# Mutations in a minibinder against bacterial porphobilinogen deaminase

A methionine on a β-strand lies in the middle of the modelled binding site on bacterial porphobilinogen deaminase, an enzyme of tetrapyrrole biosynthesis. Small residues, a histidine and an arginine share the strand surface with it, bordered by loops and a helix.

Target sequence: MLSPLNHKLTEMAVRAERAFLRRLEGGCQVPIAAHASFHEGGLTLAGMVAELDGRNVVRGEVLGSGEEAEELGVRLAEELLARGADNILRNIYGK

Starting 83-residue minibinder: HRLSAEELKERFESLYERIAEKAKEKGEEYYERAVEFRKIFRSFLERGDLENARFIFAAFLWFAYRRLESGDEIDEEDFRFLQ

The two are predicted to dock like this:
């Protein structure tokens, strides 16, 4: 397994995770989690949007190049929105 | 080798206790993220949703490792969970 301690790999992982969170949060605080991991084929980003009580959960995963870290984050966020994360976020912010 | 609900809770809470102060030192937004991880983790455990609780634990481990640079606070057993 590639070491997650590599500074460059860590930077790419953090950029992907931050882009995902930023795209979904829209400037507010939401129970959203993501983590990136490295493998021989590139960077995998796994993400989750859930209500704080854990009742509604949408999860997803995307693969891509670490050089496209921010695009990977945005892509995962938009896939989760299309799969119902938008409803979860609306419930959190009200109607 | 999957952890039981009790083992998972013990490990998460232990890690949280070890890194909460470091999160505060790094900045208020880091501390708020750590608290948020703990809230949703506990919610999944209360509901018996171990799969999602494990997801949150993995995300929290990587948060501690990468964002807080607190790898020294993470046990080898916790890292095996990520693999």
């Amino acid at each position: 397994m590639l070491s997650p301690l590599n500074h460059k790999l860590t930077e790419m992982a953090v950029r992907a995770e931050r882009a995902f969170l930023r795209r979904l949060e829209g400037g507010c605080q939401v129970p959203i989690a993501a983590h990136a991991s490295f493998h021989e084929g590139g960077l995998t980003l796994a993400g989750m949007v859930a209500e704080l009580d854990g009742r509604n959960v949408v999860r997803g995963e995307v693969l891509g190049s670490g050089e496209e870290a921010e695009e990977l984050g945005v892509r995962l966020a938009e896939e989760l929105l299309a799969r119902g994360a938008d409803n979860i976020l609306r419930n959190i912010y009200g109607k | 080798h999957r952890l039981s609900a009790e083992e998972l809770k013990e490990r998460f809470e232990s890690l949280y206790e070890r890194i909460a102060e470091k999160a505060k030192e790094k900045g208020e937004e880091y501390y708020e993220r750590a608290v948020e991880f703990r809230k949703i983790f506990r919610s999944f455990l209360e509901r018996g949703d171990l799969e999602n609780a494990r997801f949150i634990f993995a995300a929290f481990l990587w948060f501690a490792y990468r964002r807080l640079e607190s790898g020294d606070e993470i046990d080898e057993e916790d890292f095996r969970f990520l693999q």

All structures and binding outcomes here are computed predictions, unsupported by any measurement of affinity.

In the starting model, binder Phe44, Asn52, Phe55 and Ile56 surround target Met48. Binder helix 2 runs along the target loops, while helix 3 crosses the strands and reaches the target helix. Each step mutates the parent, meaning the best design so far, and mutations always refer to the binder.

Step 1. I40M is predicted to be beneficial. On binder helix 2, Ile40 rests against target Leu52, whereas Met40 lies against target Pro31 and Ile32. Binder Ser43 also loses its packing with target Asp53. The longer, unbranched side chain probably reaches a nonpolar patch that isoleucine cannot. This variant becomes the parent.

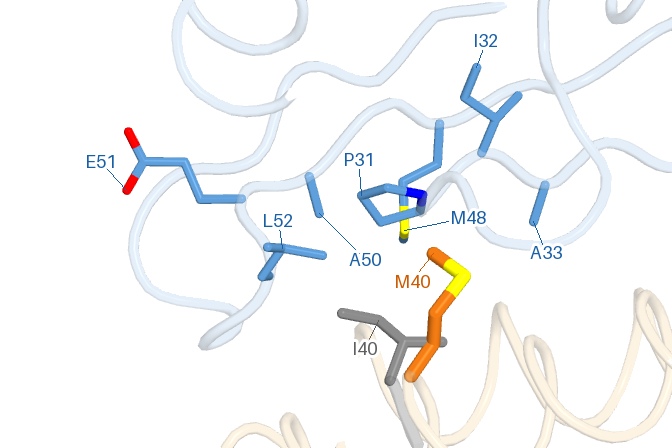
I40M near target Pro31, Ile32 and Leu52, with the old side chain in gray, the new one in orange and target residues in blue. Dashes in these pictures mark polar contacts in a single prediction; some don't hold up in repeat predictions, and the text doesn't count them.

Step 2. With R33W, N52L and F55Y together, predicted binding is far weaker. In the parent, binder Arg33 on helix 2 hydrogen-bonds to the backbone of target Ile32. On helix 3, Asn52 hydrogen-bonds to target Arg59, and Phe55 covers target Ala33, His35, Ala46, Gly47, Met48 and Arg59. Leucine has no polar group to offer, and tyrosine adds a hydroxyl over a largely nonpolar surface. The variant cannot be placed reliably on the target, however, and no single mutation can be blamed. The parent is kept.

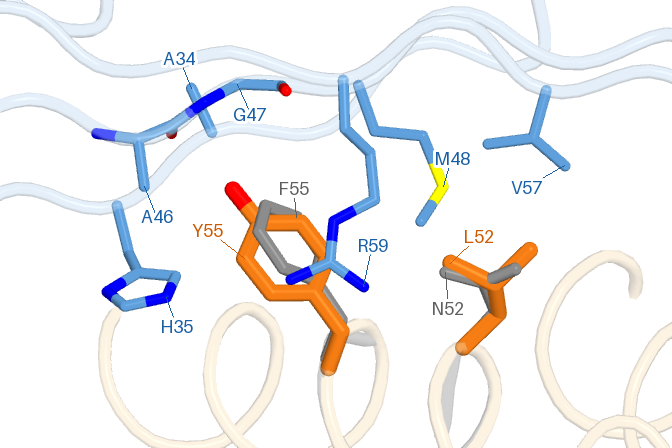
F55Y and N52L overlaid on the parent's pose, beside target His35, Met48 and Arg59.

Step 3. R33L alone is predicted to be strongly deleterious. Binder Leu33 makes no lasting contact with the target, and the hydrogen bond to the backbone of target Ile32 disappears. Elsewhere, binder Ser43 regains target Asp53 and binder Arg67 stops packing against target Arg18. This stretch of target backbone appears to need a long hydrogen-bond donor, so Arg33 stays.

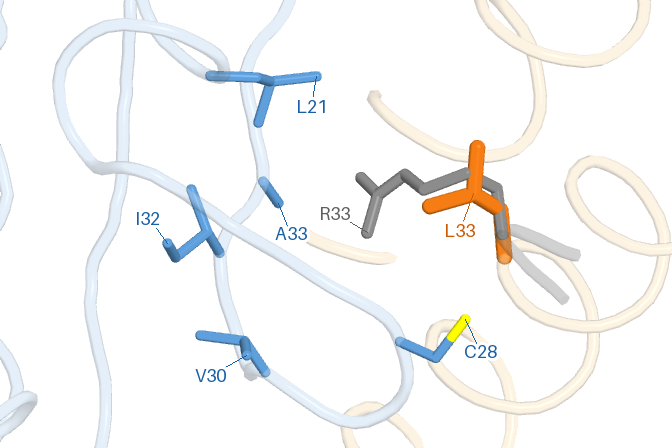
R33L beside target Cys28, Val30 and Ile32.

Step 4. Combining F44L, F55I and W62N has a large negative predicted effect. In the parent, Phe44 on helix 2 sits against target Met48, Gly54 and Val57, Phe55 spans the strands, and Trp62 on helix 3 leans on target His35. Replacing all three rings with smaller groups plausibly strips away much of the nonpolar contact, although no dependable complex is available to show it. None of the mutations is retained.

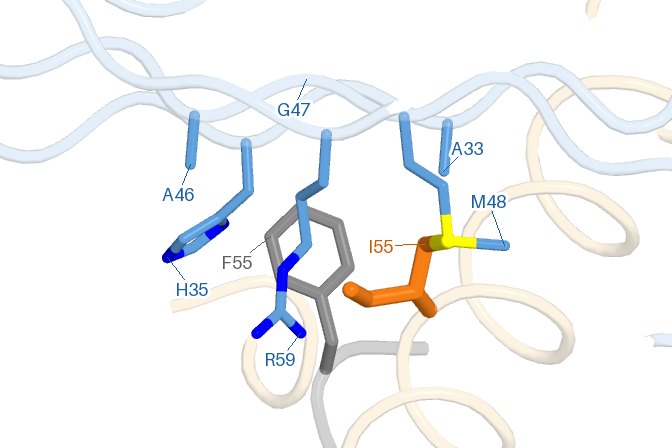
F55I among target Ala33, His35, Ala46, Gly47, Met48 and Arg59.

Step 5. The variant carrying E29F, N52F and A59Q is predicted to bind much more weakly. Binder Glu29 on helix 2 only grazes target Cys28 in the parent. On helix 3, Asn52 engages target Met48 and Arg59, and Ala59 sits against target His35. The new side chains are all larger, and Phe52 cannot keep the hydrogen bond. Crowding or lost polar contact may therefore contribute, but the binding mode is too uncertain to tell. The parent stands.

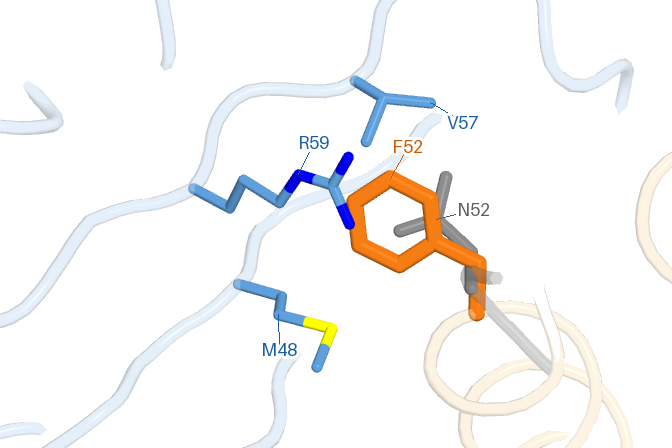
N52F near target Met48, Val57 and Arg59.

Step 6. For R66F, the predicted effect is negative. Arg66 on binder helix 3 lies along target Thr10, Ala13 and Val14, forms a salt bridge with target Glu17 and hydrogen-bonds to the backbone of target Ala36. Phe66 touches target Leu2, Thr10 and Val14 but makes neither polar interaction. Packing also shifts elsewhere: binder Trp62 gains target Ala36, for example, while binder Ala59 loses target His35. Nonpolar contact apparently cannot replace the charged tip, and Arg66 is retained.

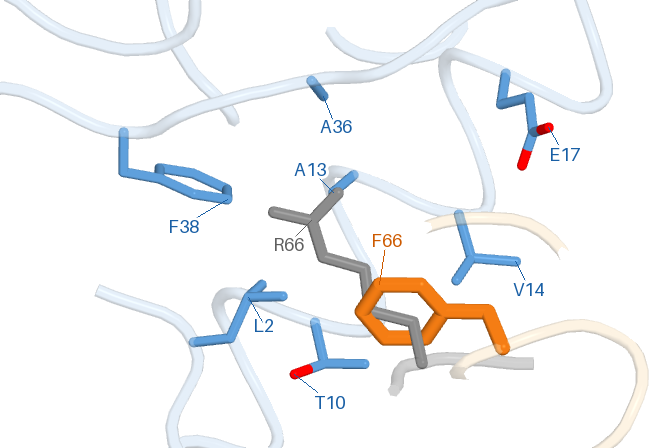
R66F with target Leu2, Thr10, Val14, Glu17 and Ala36.

Step 7. E51D, F55W and A59E, all on helix 3, are together predicted to be deleterious. Binder Asp51 forms a salt bridge with target Arg59, which Glu51 hardly reaches in this parent. Binder Glu59 hydrogen-bonds to target His35 and the backbone of target Ala34. Against these gains, Trp55 lacks the contacts of Phe55 with target Ala33 and His35, and binder Asn52 comes off target Met48. Poorer packing on the strands may outweigh the new polar bonds, though the mutations cannot be judged separately. The parent is unchanged.

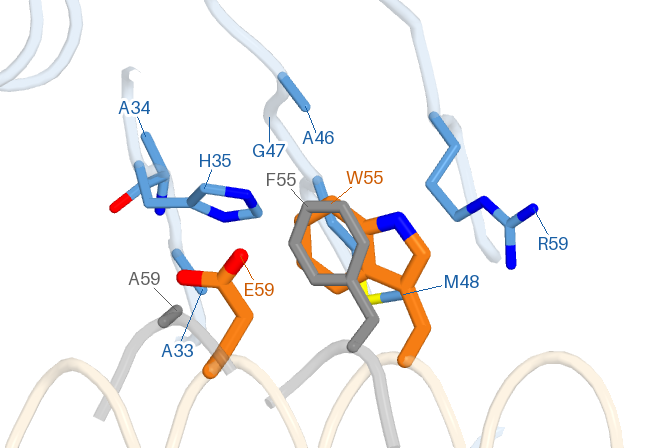
F55W and A59E beside target Ala33, Ala34, His35, Met48 and Arg59.

Step 8. F55R makes predicted binding far weaker. No trustworthy pose emerges, so the explanation rests on the parent, where the ring lies over target Ala33, Ala46 and Gly47 and touches target His35, Met48 and Arg59. This shallow, mostly nonpolar surface probably suits a flat ring, whereas arginine would bring a positive charge close to target Arg59. Binder Phe55 is kept.

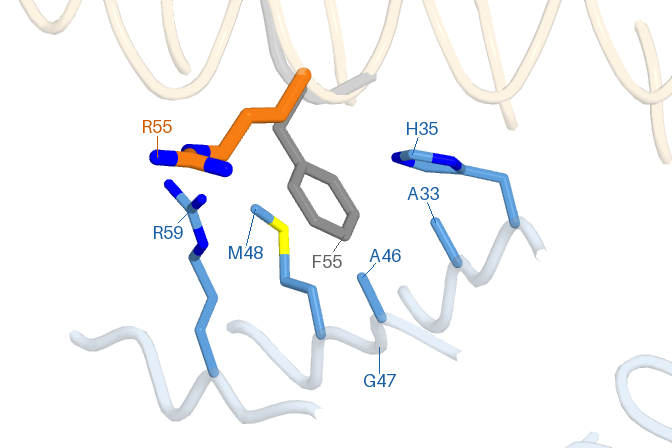
F55R superimposed on the parent's pose, with target His35, Ala46, Gly47, Met48 and Arg59.

Step 9. A59R is predicted to be highly deleterious. The methyl group of binder Ala59 lies directly against target His35, and with arginine in its place the binder finds no well-defined position. Glutamate is accommodated here in step 7, so the likely difficulty is arginine's still greater length, its positive charge or both. The mutation is dropped.

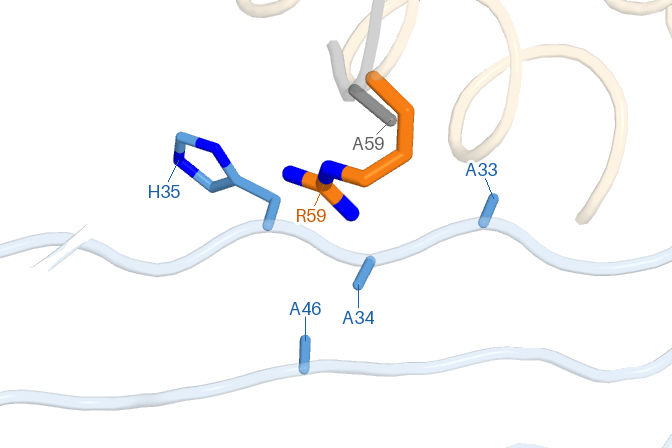
A59R near target Ala33, Ala34, His35 and Ala46.

Step 10. The F44N variant is predicted to bind far more weakly. Binder Phe44 covers the patch formed by target Met48, Gly54 and Val57. A short, polar asparagine would presumably leave this patch poorly covered, although its contacts cannot be modelled with confidence. The parent keeps Phe44.

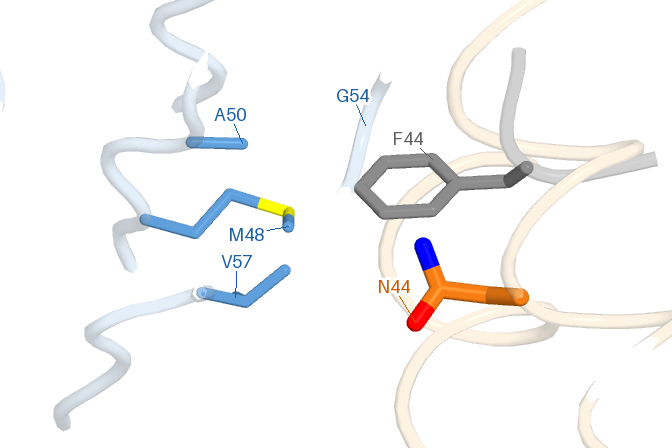
F44N facing target Met48, Ala50, Gly54 and Val57.

Step 11. With A59S, predicted binding is stronger. Where binder Ala59 simply touches target His35, Ser59 hydrogen-bonds to it, and binder Glu36 also gains contact with target Pro31. The hydroxyl seems to give the histidine a polar partner while adding very little bulk. A59S joins I40M in the parent.

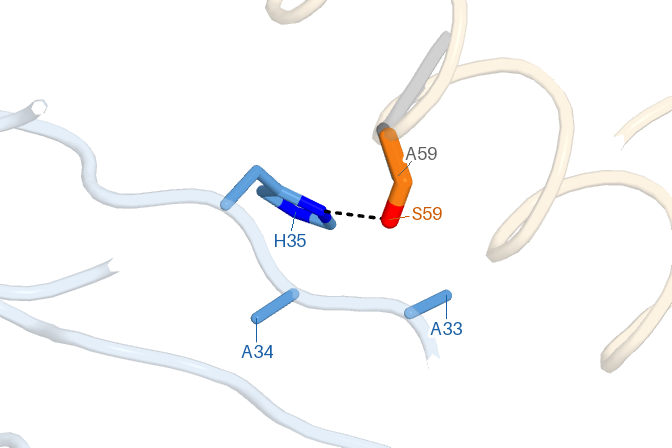
A59S beside target Ala33, Ala34 and His35.

Step 12. The predicted effect of E32L, E51Q and R66K together is negative. On binder helix 2, Leu32 touches target Cys28 and Gln29, as Glu32 does. Binder Lys66 preserves the salt bridge to target Glu17 and the bond to the backbone of target Ala36, while exchanging target Ala13 for Leu5. Binder Gln51 gives up the salt bridge that Glu51 makes with target Arg59 in this parent. That loss is a plausible cause, but it is not tested alone. The variant is set aside.

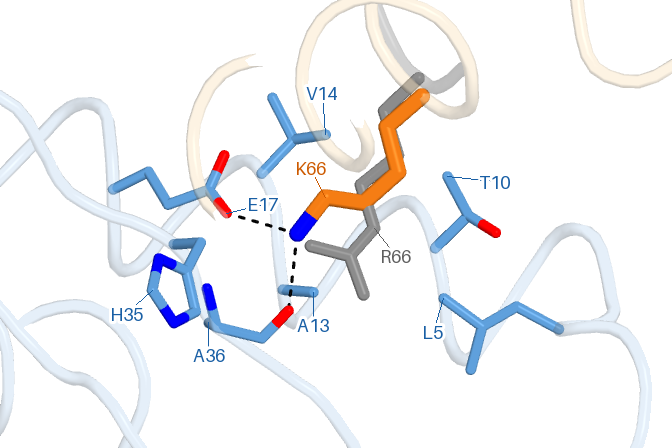
R66K with target Leu5, Thr10, Val14, Glu17 and Ala36.

Step 13. R47Y, S59R and R67Y jointly give much weaker predicted binding. In the parent, Arg47 on helix 2 and Arg67 on helix 3 lie against target Arg55 and Arg18, respectively, so tyrosines could in principle relieve charge repulsion. However, S59R removes the serine that bonds to target His35, and no credible complex results. Arginine at this position is disruptive by itself in step 9 and may suffice here, leaving the effect of the tyrosines unknown. The parent remains.

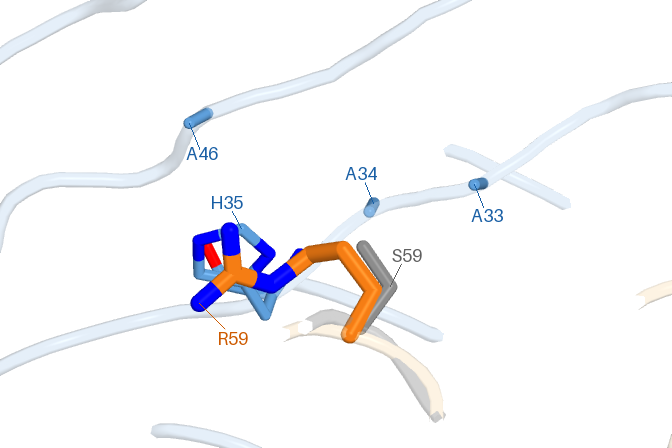
S59R placed on the parent's pose, near target Ala33, Ala34, His35 and Ala46.

Step 14. L15K is predicted to be neutral. Position 15 is on binder helix 1, and neither side chain makes sustained contact with the target, which fits the outcome. Binder Arg66 loses its packing against target Val14 without evident cost. The mutation is not carried forward.

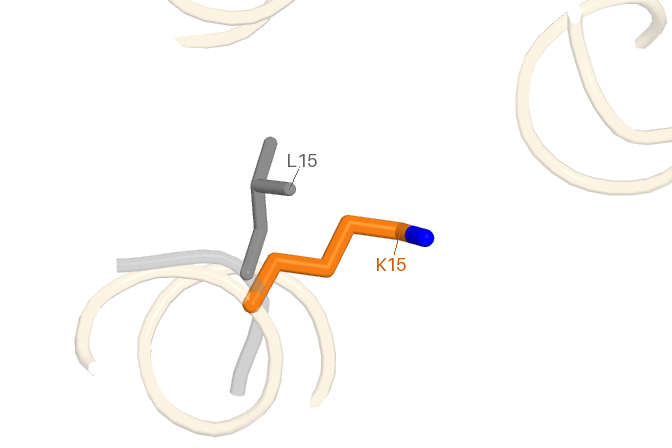
L15K on the binder, with no target residue near enough to be drawn.

Step 15. The variant with K9A, E36L and A58T is predicted to bind more tightly. Position 9 on binder helix 1 has no stable target contact before or after. On helix 2, Leu36 meets target Gln29, Val30 and Pro31, as Glu36 does, but may suit this partly nonpolar loop better than a carboxylate. On helix 3, Thr58 rests against target His35, which Ala58 only brushes. Binder Met40 meanwhile loses target Ile32. The gain cannot be assigned to one mutation, and all three enter the parent.

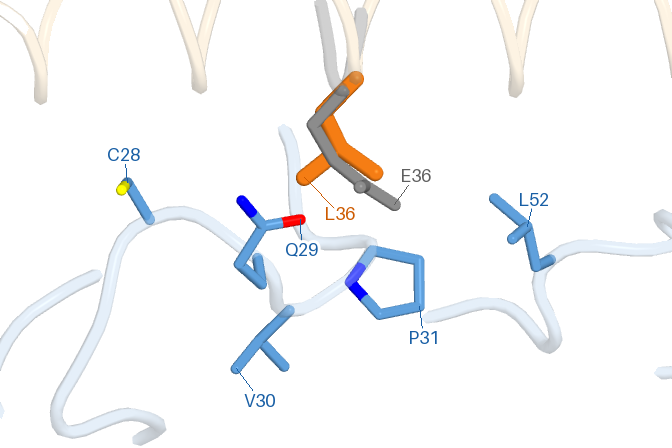
E36L alongside target Gln29, Val30 and Pro31.

Step 16. F37L, W62Y and Y65K leave predicted binding about the same. Position 37 on binder helix 2 stays in marginal contact with target Ala33, and the leucine also skims target Ile32. On helix 3, Tyr62 takes the place of tryptophan against target His35, while Lys65 gives up only a faint contact with target Thr10. Keeping a ring at position 62 and otherwise altering peripheral contacts may explain the tolerance. The parent is retained.

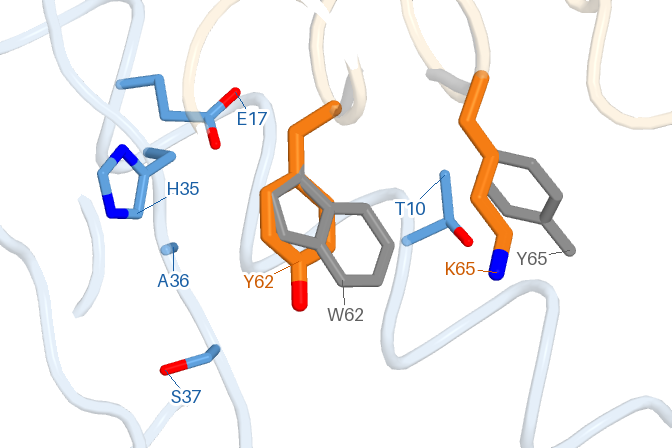
W62Y and Y65K near target Thr10, Glu17, His35 and Ala36.

The best design overall comes from step 15. It carries K9A, E36L, I40M, A58T and A59S, has a confidently modelled interface and is predicted to bind far more tightly than the starting design.

Final sequence: HRLSAEELAERFESLYERIAEKAKEKGEEYYERAVLFRKMFRSFLERGDLENARFIFTSFLWFAYRRLESGDEIDEEDFRFLQ

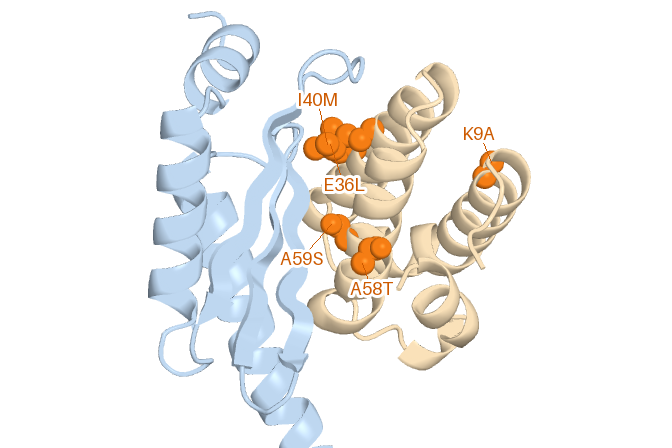
The final complex, with the target in pale blue, the binder in pale orange and the side chains that differ from the start as orange spheres.

For this target, the predictions favor phenylalanines at binder positions 44 and 55, covering the nonpolar surface around target Met48. They also favor arginines at position 33, to bond to the backbone of target Ile32, and at position 66, to engage target Glu17 and the backbone of target Ala36. Methionine at position 40 suits target Pro31, and a small hydrogen-bonding serine at position 59 suits target His35. Each of these preferences is supported by a single mutation.

Evidence from combined mutations is less direct. It is consistent with binder Leu36 on the target loop, Thr58 and an aromatic residue at position 62 beside target His35, and Glu51 and Asn52 as partners for target Arg59. The predictions disfavor asparagine at binder position 44, arginine at 55 or 59, and nonpolar replacements for the arginines at 33 and 66.